Shaping a nanobody against an MTH1187 family thiamine-binding protein

The target, a bacterial thiamine-binding protein of the MTH1187 family: MKVTGMVSITPIGVGMSLSDYIATCVRVLQESGLQCQLHAHGTNVEGDWENLCFALYRCFESLQQQNVRRISLWLKVEMRSDREPSLEAAVRSVEAKLRSEDSL

The starting nanobody: EVQLVESGGGLVQPGGSLRLSCAASGFTVDDYLMSWVRQAPGKGLEWVSYIFVKLGMINYADSVKGRFTISRDNSKNTLYLQMNSLRAEDTASYYCARSKYSIREYDVWGQGTLVTVSS

Predicted complex (target, then binder):
Amino acid sequence: MKVTGMVSITPIGVGMSLSDYIATCVRVLQESGLQCQLHAHGTNVEGDWENLCFALYRCFESLQQQNVRRISLWLKVEMRSDREPSLEAAVRSVEAKLRSEDSL
Amino acid sequence: EVQLVESGGGLVQPGGSLRLSCAASGFTVDDYLMSWVRQAPGKGLEWVSYIFVKLGMINYADSVKGRFTISRDNSKNTLYLQMNSLRAEDTASYYCARSKYSIREYDVWGQGTLVTVSS
């Protein structure tokens, strides 16, 4: 089943510099065949639900191999049965409303 | 060092059964999502089934549901495909494959084993 979502993975107890650990997870998500959009608070994802679950499991493994001993994961996931979900379509719909207001 | 070797293919009559094996070396099958993929003569690749034990994930293509069963044996580091109620359209080379990050992308392949379903 196709889903859209947002993932935020936080390594805990690794000091103040997190970017190397976050980059590890983003690479795993990108290599998983999911559509990914990195942003300041996490990564938006679009793709198959089971594939996302498998990729998140691989993120945990990769961080453990880097000696991360505590990991916090926040995941928002949405599915809809009436049509295929899309991150791009959701954004375009809002943007179209905004452009219509500007055009008078 | 990493290798997959399939076996158990052969000639079978329609309605018959076969059990395919895939012996893995250089890694543990339970640590990866493992798949069976087939290729009929002159056709493209068709995904058949996958298993990932650590998340309890097992799935089948619609064309084989209820007839095929994927399993593995930890003590032998071996993946299996039990194929029952075989049909002529099941004739193909059957490959086992390993996935690292994506269910649909494979980084290690076996050489294949031929299954022929014919009278």

The site is mostly helical. Target residues E31, E50, N51, C53, F54, Y57 and R58 lie in helices, with D48 on a strand and S32 in a loop. Numbering runs sequentially along each chain and follows no antibody scheme.

All structures and binding effects here are computed, not measured in a laboratory. Each variant is compared with the template, the best design so far, and mutations are always in the nanobody.

Problem: Can I order S to P at position 99 and I to R at position 103 without losing binding? In CDR3, S99 grazes target F54 and R58, while I103 rests against target E50 and N51, with a backbone hydrogen bond to N51.

Solution: No, predicted binding drops sharply, and no reliable complex emerges. Proline may distort the base of the loop, but the two effects cannot be separated.

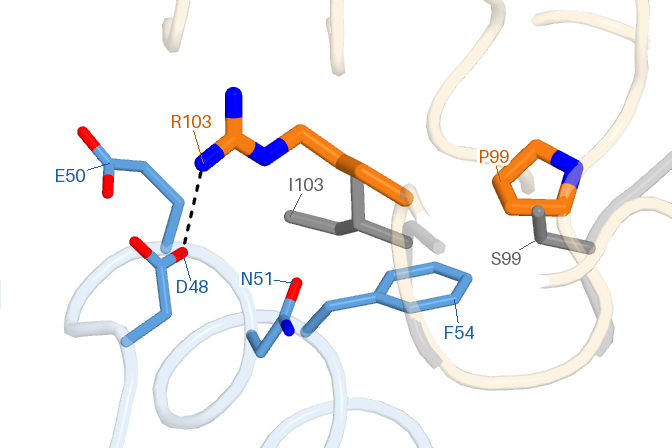
Positions 99 (S to P) and 103 (I to R) near target D48, E50, N51 and F54, with old side chains gray, new ones orange and target residues blue. The close-ups each come from a single predicted structure, whose polar contacts are dashed; only those that persist from model to model count as bonds in the text.

Problem: What do Y to P at position 50 and Y to K at position 101 do to binding? Y50 in CDR2 hydrogen-bonds to target E50, and Y101 in CDR3 touches target V28, E31, S32 and R58.

Solution: They weaken predicted binding and leave the placement uncertain. Position 50 normally lies in a strand, which proline could disrupt.

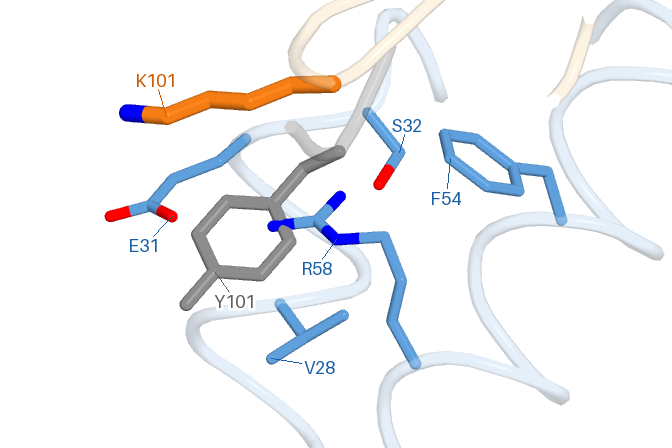
Y to K at position 101, with target V28, E31, S32, F54 and R58.

Problem: Is Y to F at position 50, with Y to S at position 101, bad news for binding? The same tyrosines are involved, one bonded to target E50 and the other spanning target V28, E31, S32 and R58.

Solution: No, good news: predicted binding rises, and this becomes the template. F50 and nanobody N59 lie against target E50. S101 touches target E31, and its backbone hydrogen-bonds to target S32 and R58, while nanobody D31, K100 and S102 lose their bonds to that pair. Removing the ring at 101 may let the loop settle differently, though either mutation could supply the gain.

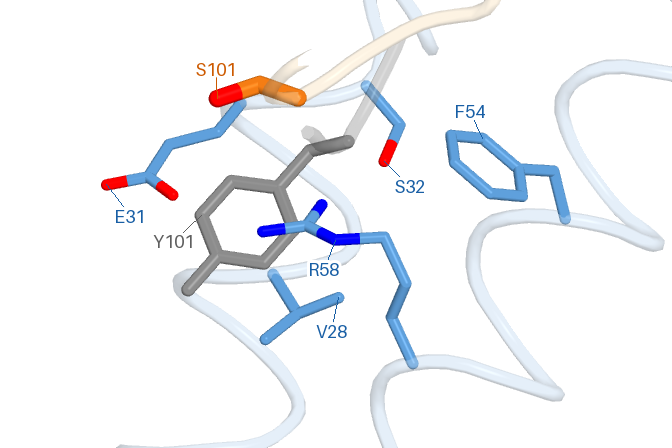
Y to S at position 101, with target V28, E31, S32, F54 and R58.

Problem: Do S to Y at position 101 and I to P at position 103 improve recognition of the target? S101 meets target E31, S32 and R58. I103 touches target E50, N51 and F54 and bonds to N51 through its backbone.

Solution: No, modelled recognition worsens. Y101 keeps its backbone bonds and leans on target R58, but P103 loses both the target E50 contact and the N51 bond. Proline has no backbone NH to donate, which may explain the cost.

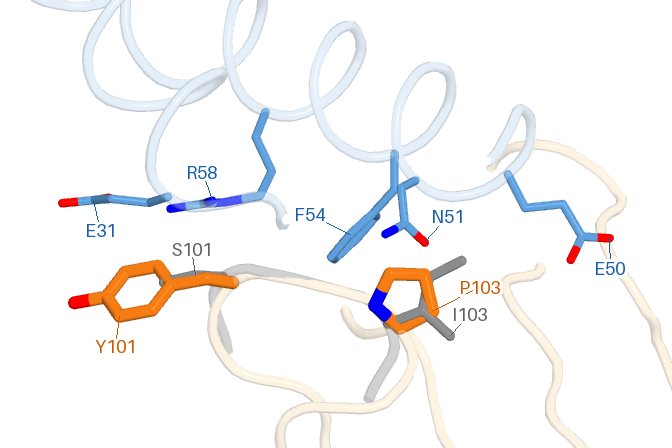
S to Y at position 101 and I to P at position 103, with target E31, E50, N51, F54 and R58.

Problem: Could you say whether L to F at position 33 and I to L at position 103 are favourable? L33 in CDR1 sits against target F54, and I103 against target E50, N51 and F54.

Solution: They are predicted to be unfavourable. F33 reaches target E50 as well as F54, but L103 keeps only its backbone bond. Nanobody N59 loses its hydrogen bond and contact with target E50, and nanobody L55 leaves target Y57. The larger ring may crowd its neighbours.

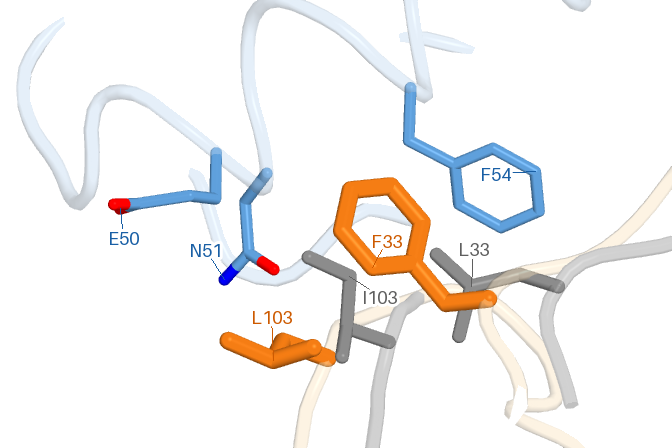
I to L at position 103 and L to F at position 33, with target E50, N51 and F54.

Problem: Can I order F to L at position 52 and I to K at position 103 without losing binding? F52 in CDR2 contacts target F54 and Y57, and I103 still covers target E50, N51 and F54.

Solution: Yes, binding is predicted to improve, and the template takes both mutations. L52 keeps both aromatic partners, and nanobody D31 gains a backbone bond to target Y57. K103 retains the contact and bond with target N51 and forms salt bridges with D48 and E50. A positive charge beside two acids is a plausible source of the gain, though it is not tested alone.

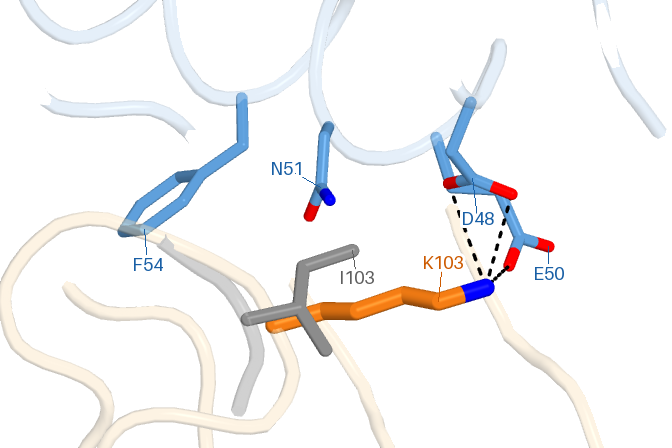
I to K at position 103, with target D48, E50, N51 and F54.

Problem: What do S to Y at position 101 and K to V at position 103 do to binding? S101 touches target E31 and bonds to S32, while K103 bridges target D48 and E50.

Solution: They weaken binding in the prediction. Y101 adds a contact and backbone bond with target R58. V103 touches target E50 and N51 but cannot form salt bridges, the likeliest cost. Nanobody M57 also leaves target E50.

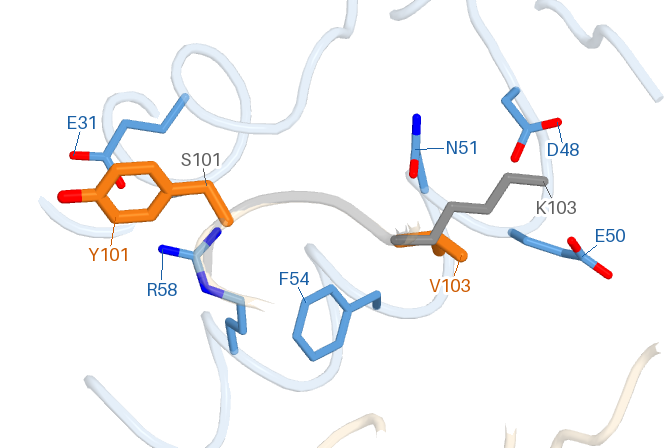
S to Y at position 101 and K to V at position 103, with target E31, D48, E50, N51, F54 and R58.

Problem: Is F to P at position 50, with S to Y at position 102, bad news? F50 lies against target E50, and S102 in CDR3 against target S32.

Solution: Yes, predicted binding suffers badly, with no trustworthy placement. Proline may upset the strand, and tyrosine may be too large for the serine's space.

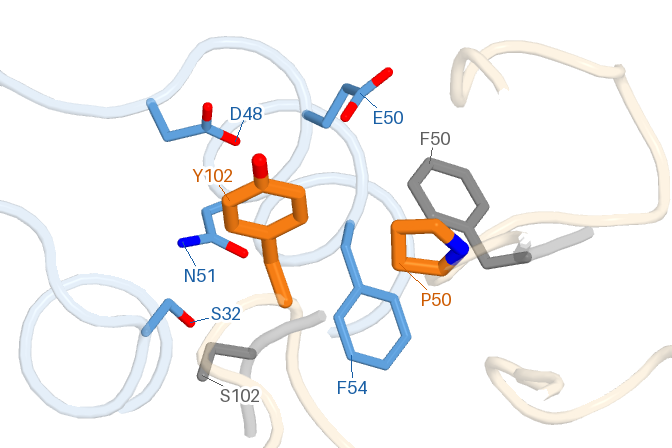
S to Y at position 102 and F to P at position 50, laid onto the earlier design's pose, with target S32, D48, E50, N51 and F54.

Problem: Do L to I at position 55 and S to R at position 101 improve recognition? L55 in CDR2 touches target C53 and Y57, while S101 meets target E31 and S32.

Solution: Yes, computed recognition improves, and this is the new template. I55 keeps the same partners. R101 lies against target E31 and R58, with backbone bonds to S32 and R58. Its long, positive side chain may suit the acidic E31, although no salt bridge appears. Tyrosine makes the same contacts in weaker variants, so contacts alone do not explain the gain, and I55 may contribute.

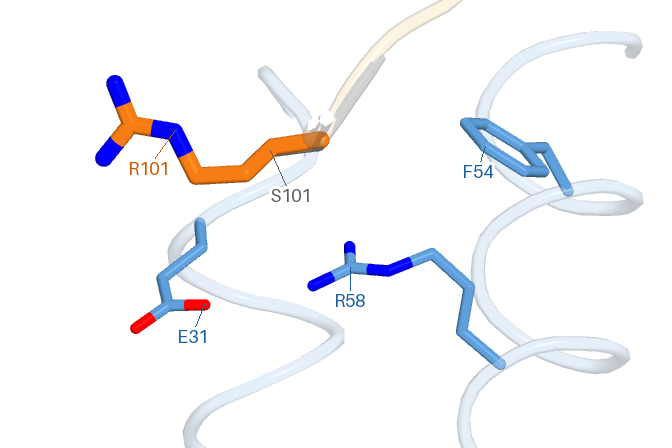
S to R at position 101, with target E31, F54 and R58.

Problem: Would S to F at position 99 and S to L at position 102 be favourable? S99 now touches target F54, and S102 touches target S32.

Solution: No, they are strongly unfavourable in the model, which cannot place the nanobody with confidence. One or both serines probably occupy spaces too tight for a large hydrophobic group.

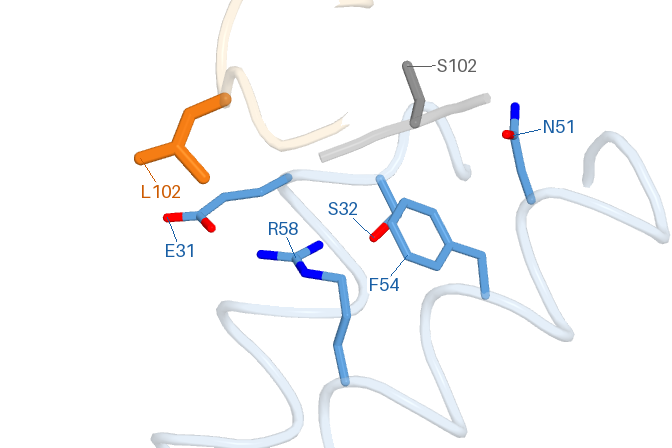
S to L at position 102, laid onto the earlier design's pose, with target E31, S32, N51, F54 and R58.

Problem: Can I order N to D at position 59 and R to K at position 101 without losing binding? N59 in CDR2 hydrogen-bonds to target E50, and R101 engages target E31, S32 and R58.

Solution: No, expected binding drops steeply. K101 reproduces the arginine's contacts, but D59 puts a negative charge beside target E50, and nanobody K103 loosens its contact with target N51. Repulsion between the acids is the likely cause.

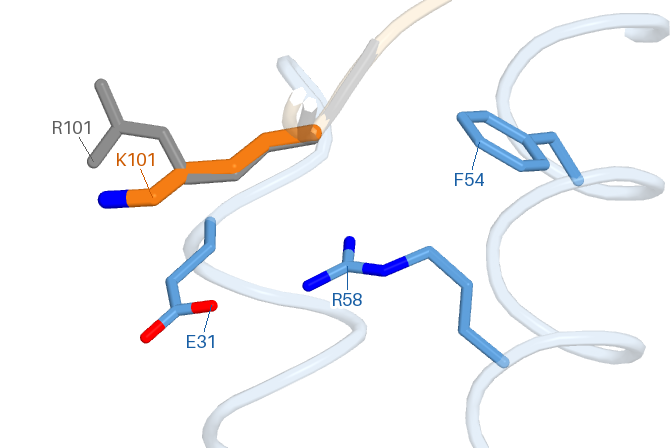
R to K at position 101, with target E31, F54 and R58.

Problem: What do F to Y at position 50 and K to V at position 103 do to binding? F50 touches target E50, while K103 bridges target D48 and E50 and bonds to N51.

Solution: They weaken predicted binding. Y50 regains its hydrogen bond to target E50, and V103 touches target E50, N51 and F54, but nanobody I55 leaves target C53. The new contacts apparently cannot repay the lost salt bridges.

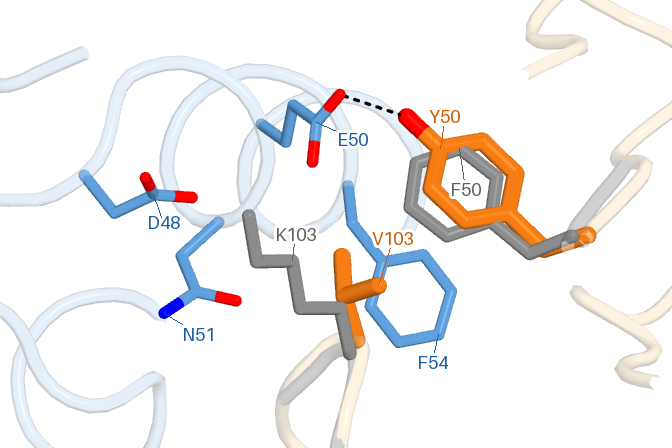
K to V at position 103 and F to Y at position 50, with target D48, E50, N51 and F54.

Problem: Is R to Y at position 101, with S to G at position 102, bad news? R101 touches target E31 and R58 and bonds to S32 and R58, and S102 rests on target S32.

Solution: Yes, modelled binding suffers heavily. Y101 keeps the side-chain contacts but neither backbone bond, and G102 only brushes target N51 and F54. Nanobody D31 and L52 lose target Y57, and nanobody S99 loses target F54. Tyrosine at 101 keeps those bonds in some earlier variants, so glycine may be loosening the loop.

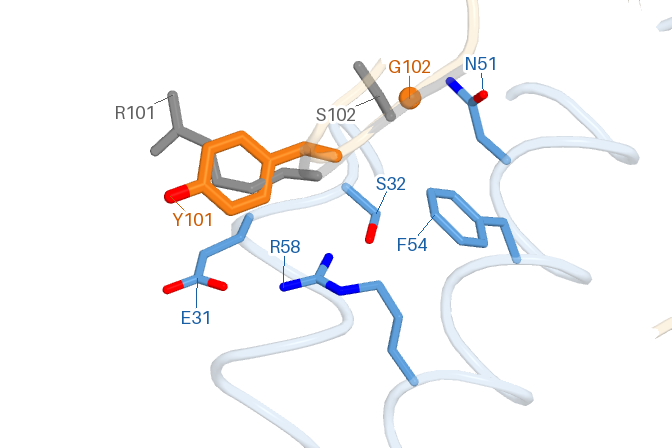
R to Y at position 101 and S to G at position 102, with target E31, S32, N51, F54 and R58.

Problem: Do L to G at position 33 and I to V at position 55 improve recognition? L33 covers target F54, and I55 covers target C53 and Y57.

Solution: No, predicted recognition is far worse, and the complex is uncertain. Both mutations shorten hydrophobic side chains, probably leaving gaps over the target's aromatic patch.

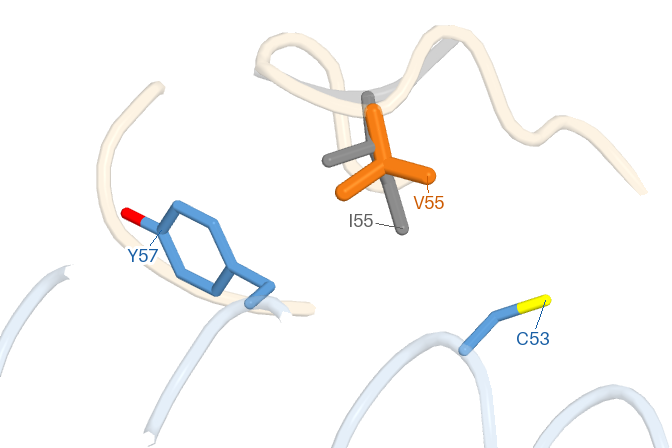
I to V at position 55, with target C53 and Y57.

Problem: Could you say whether K to F at position 54 and M to H at position 57 are favourable? In CDR2, K54 lies against target Y57, and M57 against target E50.

Solution: They are predicted to be very unfavourable. Both keep their partners, and nanobody H57 adds a hydrogen bond to target E50. However, nanobody L52 and I55 lose target Y57, with L52 gaining target C53, and nanobody D31 swaps its backbone bond to Y57 for another hydrogen bond. Rigid rings may fit less easily here than flexible chains.

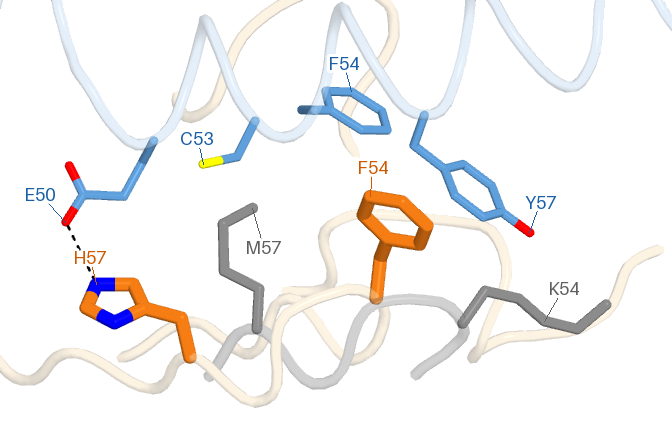
M to H at position 57 and K to F at position 54, with target E50, C53, F54 and Y57.

Problem: Can I order L to F at position 52 and S to L at position 102 without losing binding? L52 touches target F54 and Y57, and S102 touches target S32.

Solution: No, predicted binding falls a long way, with no dependable pose. Earlier templates accommodate phenylalanine at 52, so the bulk at 102 is the stronger suspect.

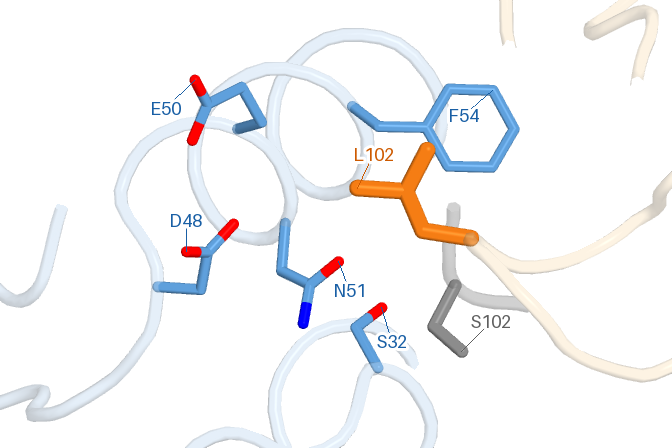
S to L at position 102, with target S32, D48, E50, N51 and F54.

Problem: What do F to P at position 50 and I to L at position 55 do to binding? F50 contacts target E50, and I55 contacts target C53 and Y57.

Solution: They greatly weaken computed binding and leave the placement unresolved. Leucine serves at 55 in earlier templates, which points to the proline.

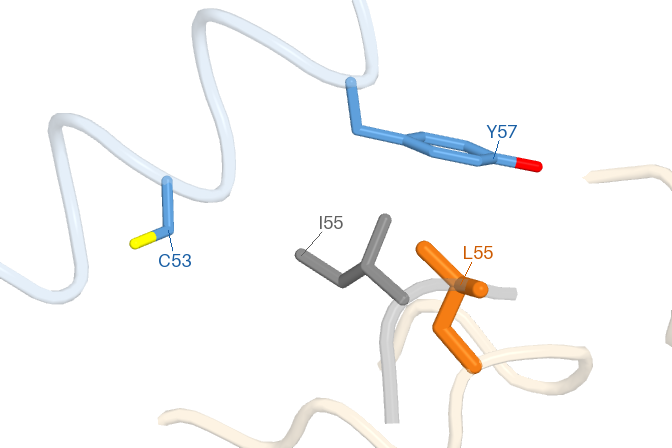
I to L at position 55, with target C53 and Y57.

Problem: Is D to Y at position 30, with S to G at position 102, bad news? D30 in CDR1 only skims target Y57, and S102 sits against target S32.

Solution: Yes, predicted binding suffers severely, and no convincing complex forms. Glycine may again unsettle CDR3, although the tyrosine could contribute.

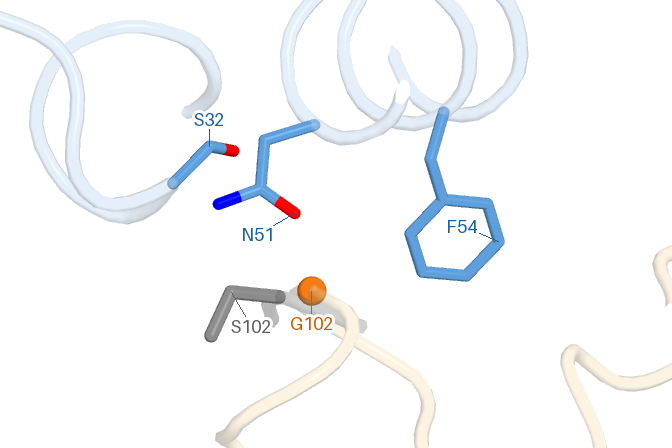
S to G at position 102, with target S32, N51 and F54.

The best design overall is the template that gains I55 and R101 and carries forward F50, L52 and K103. Its predicted binding is far better than that of the starting nanobody, and its modelled interface is confident.

Its sequence: EVQLVESGGGLVQPGGSLRLSCAASGFTVDDYLMSWVRQAPGKGLEWVSFILVKIGMINYADSVKGRFTISRDNSKNTLYLQMNSLRAEDTASYYCARSKRSKREYDVWGQGTLVTVSS

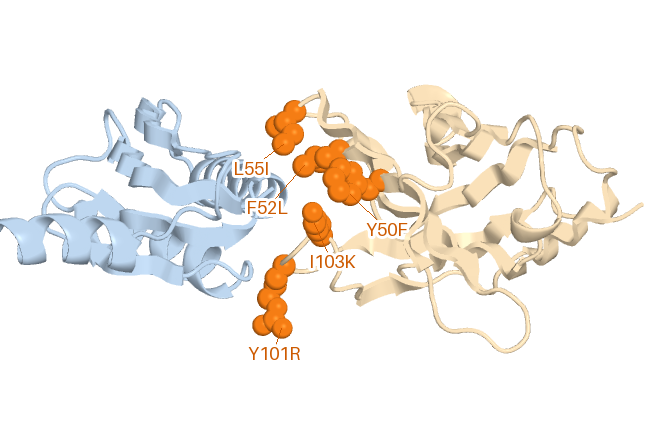
The final complex, with the target pale blue, the nanobody pale orange and the side chains that differ from the start as orange spheres.

The predictions favour a binder that covers target C53, F54 and Y57 with medium-sized hydrophobic side chains, here L33, L52 and I55. Nanobody K54 and the backbone of D31 also meet target Y57. Around target D48 and E50, they favour a positive lysine at 103, whose backbone bonds to target N51, supported by uncharged F50, M57 and N59. Near target E31, S32 and R58, they favour arginine at 101, with its backbone bonds intact, flanked by small serines at 99 and 102.

They argue against an acid beside target E50, proline at 50, 99 or 103, bulk or glycine at 102, rings at 54 and 57 together, and shortening both 33 and 55. Because every variant carries two mutations, these preferences are inferences, firmest where a pattern repeats, as at 50, 102 and 103.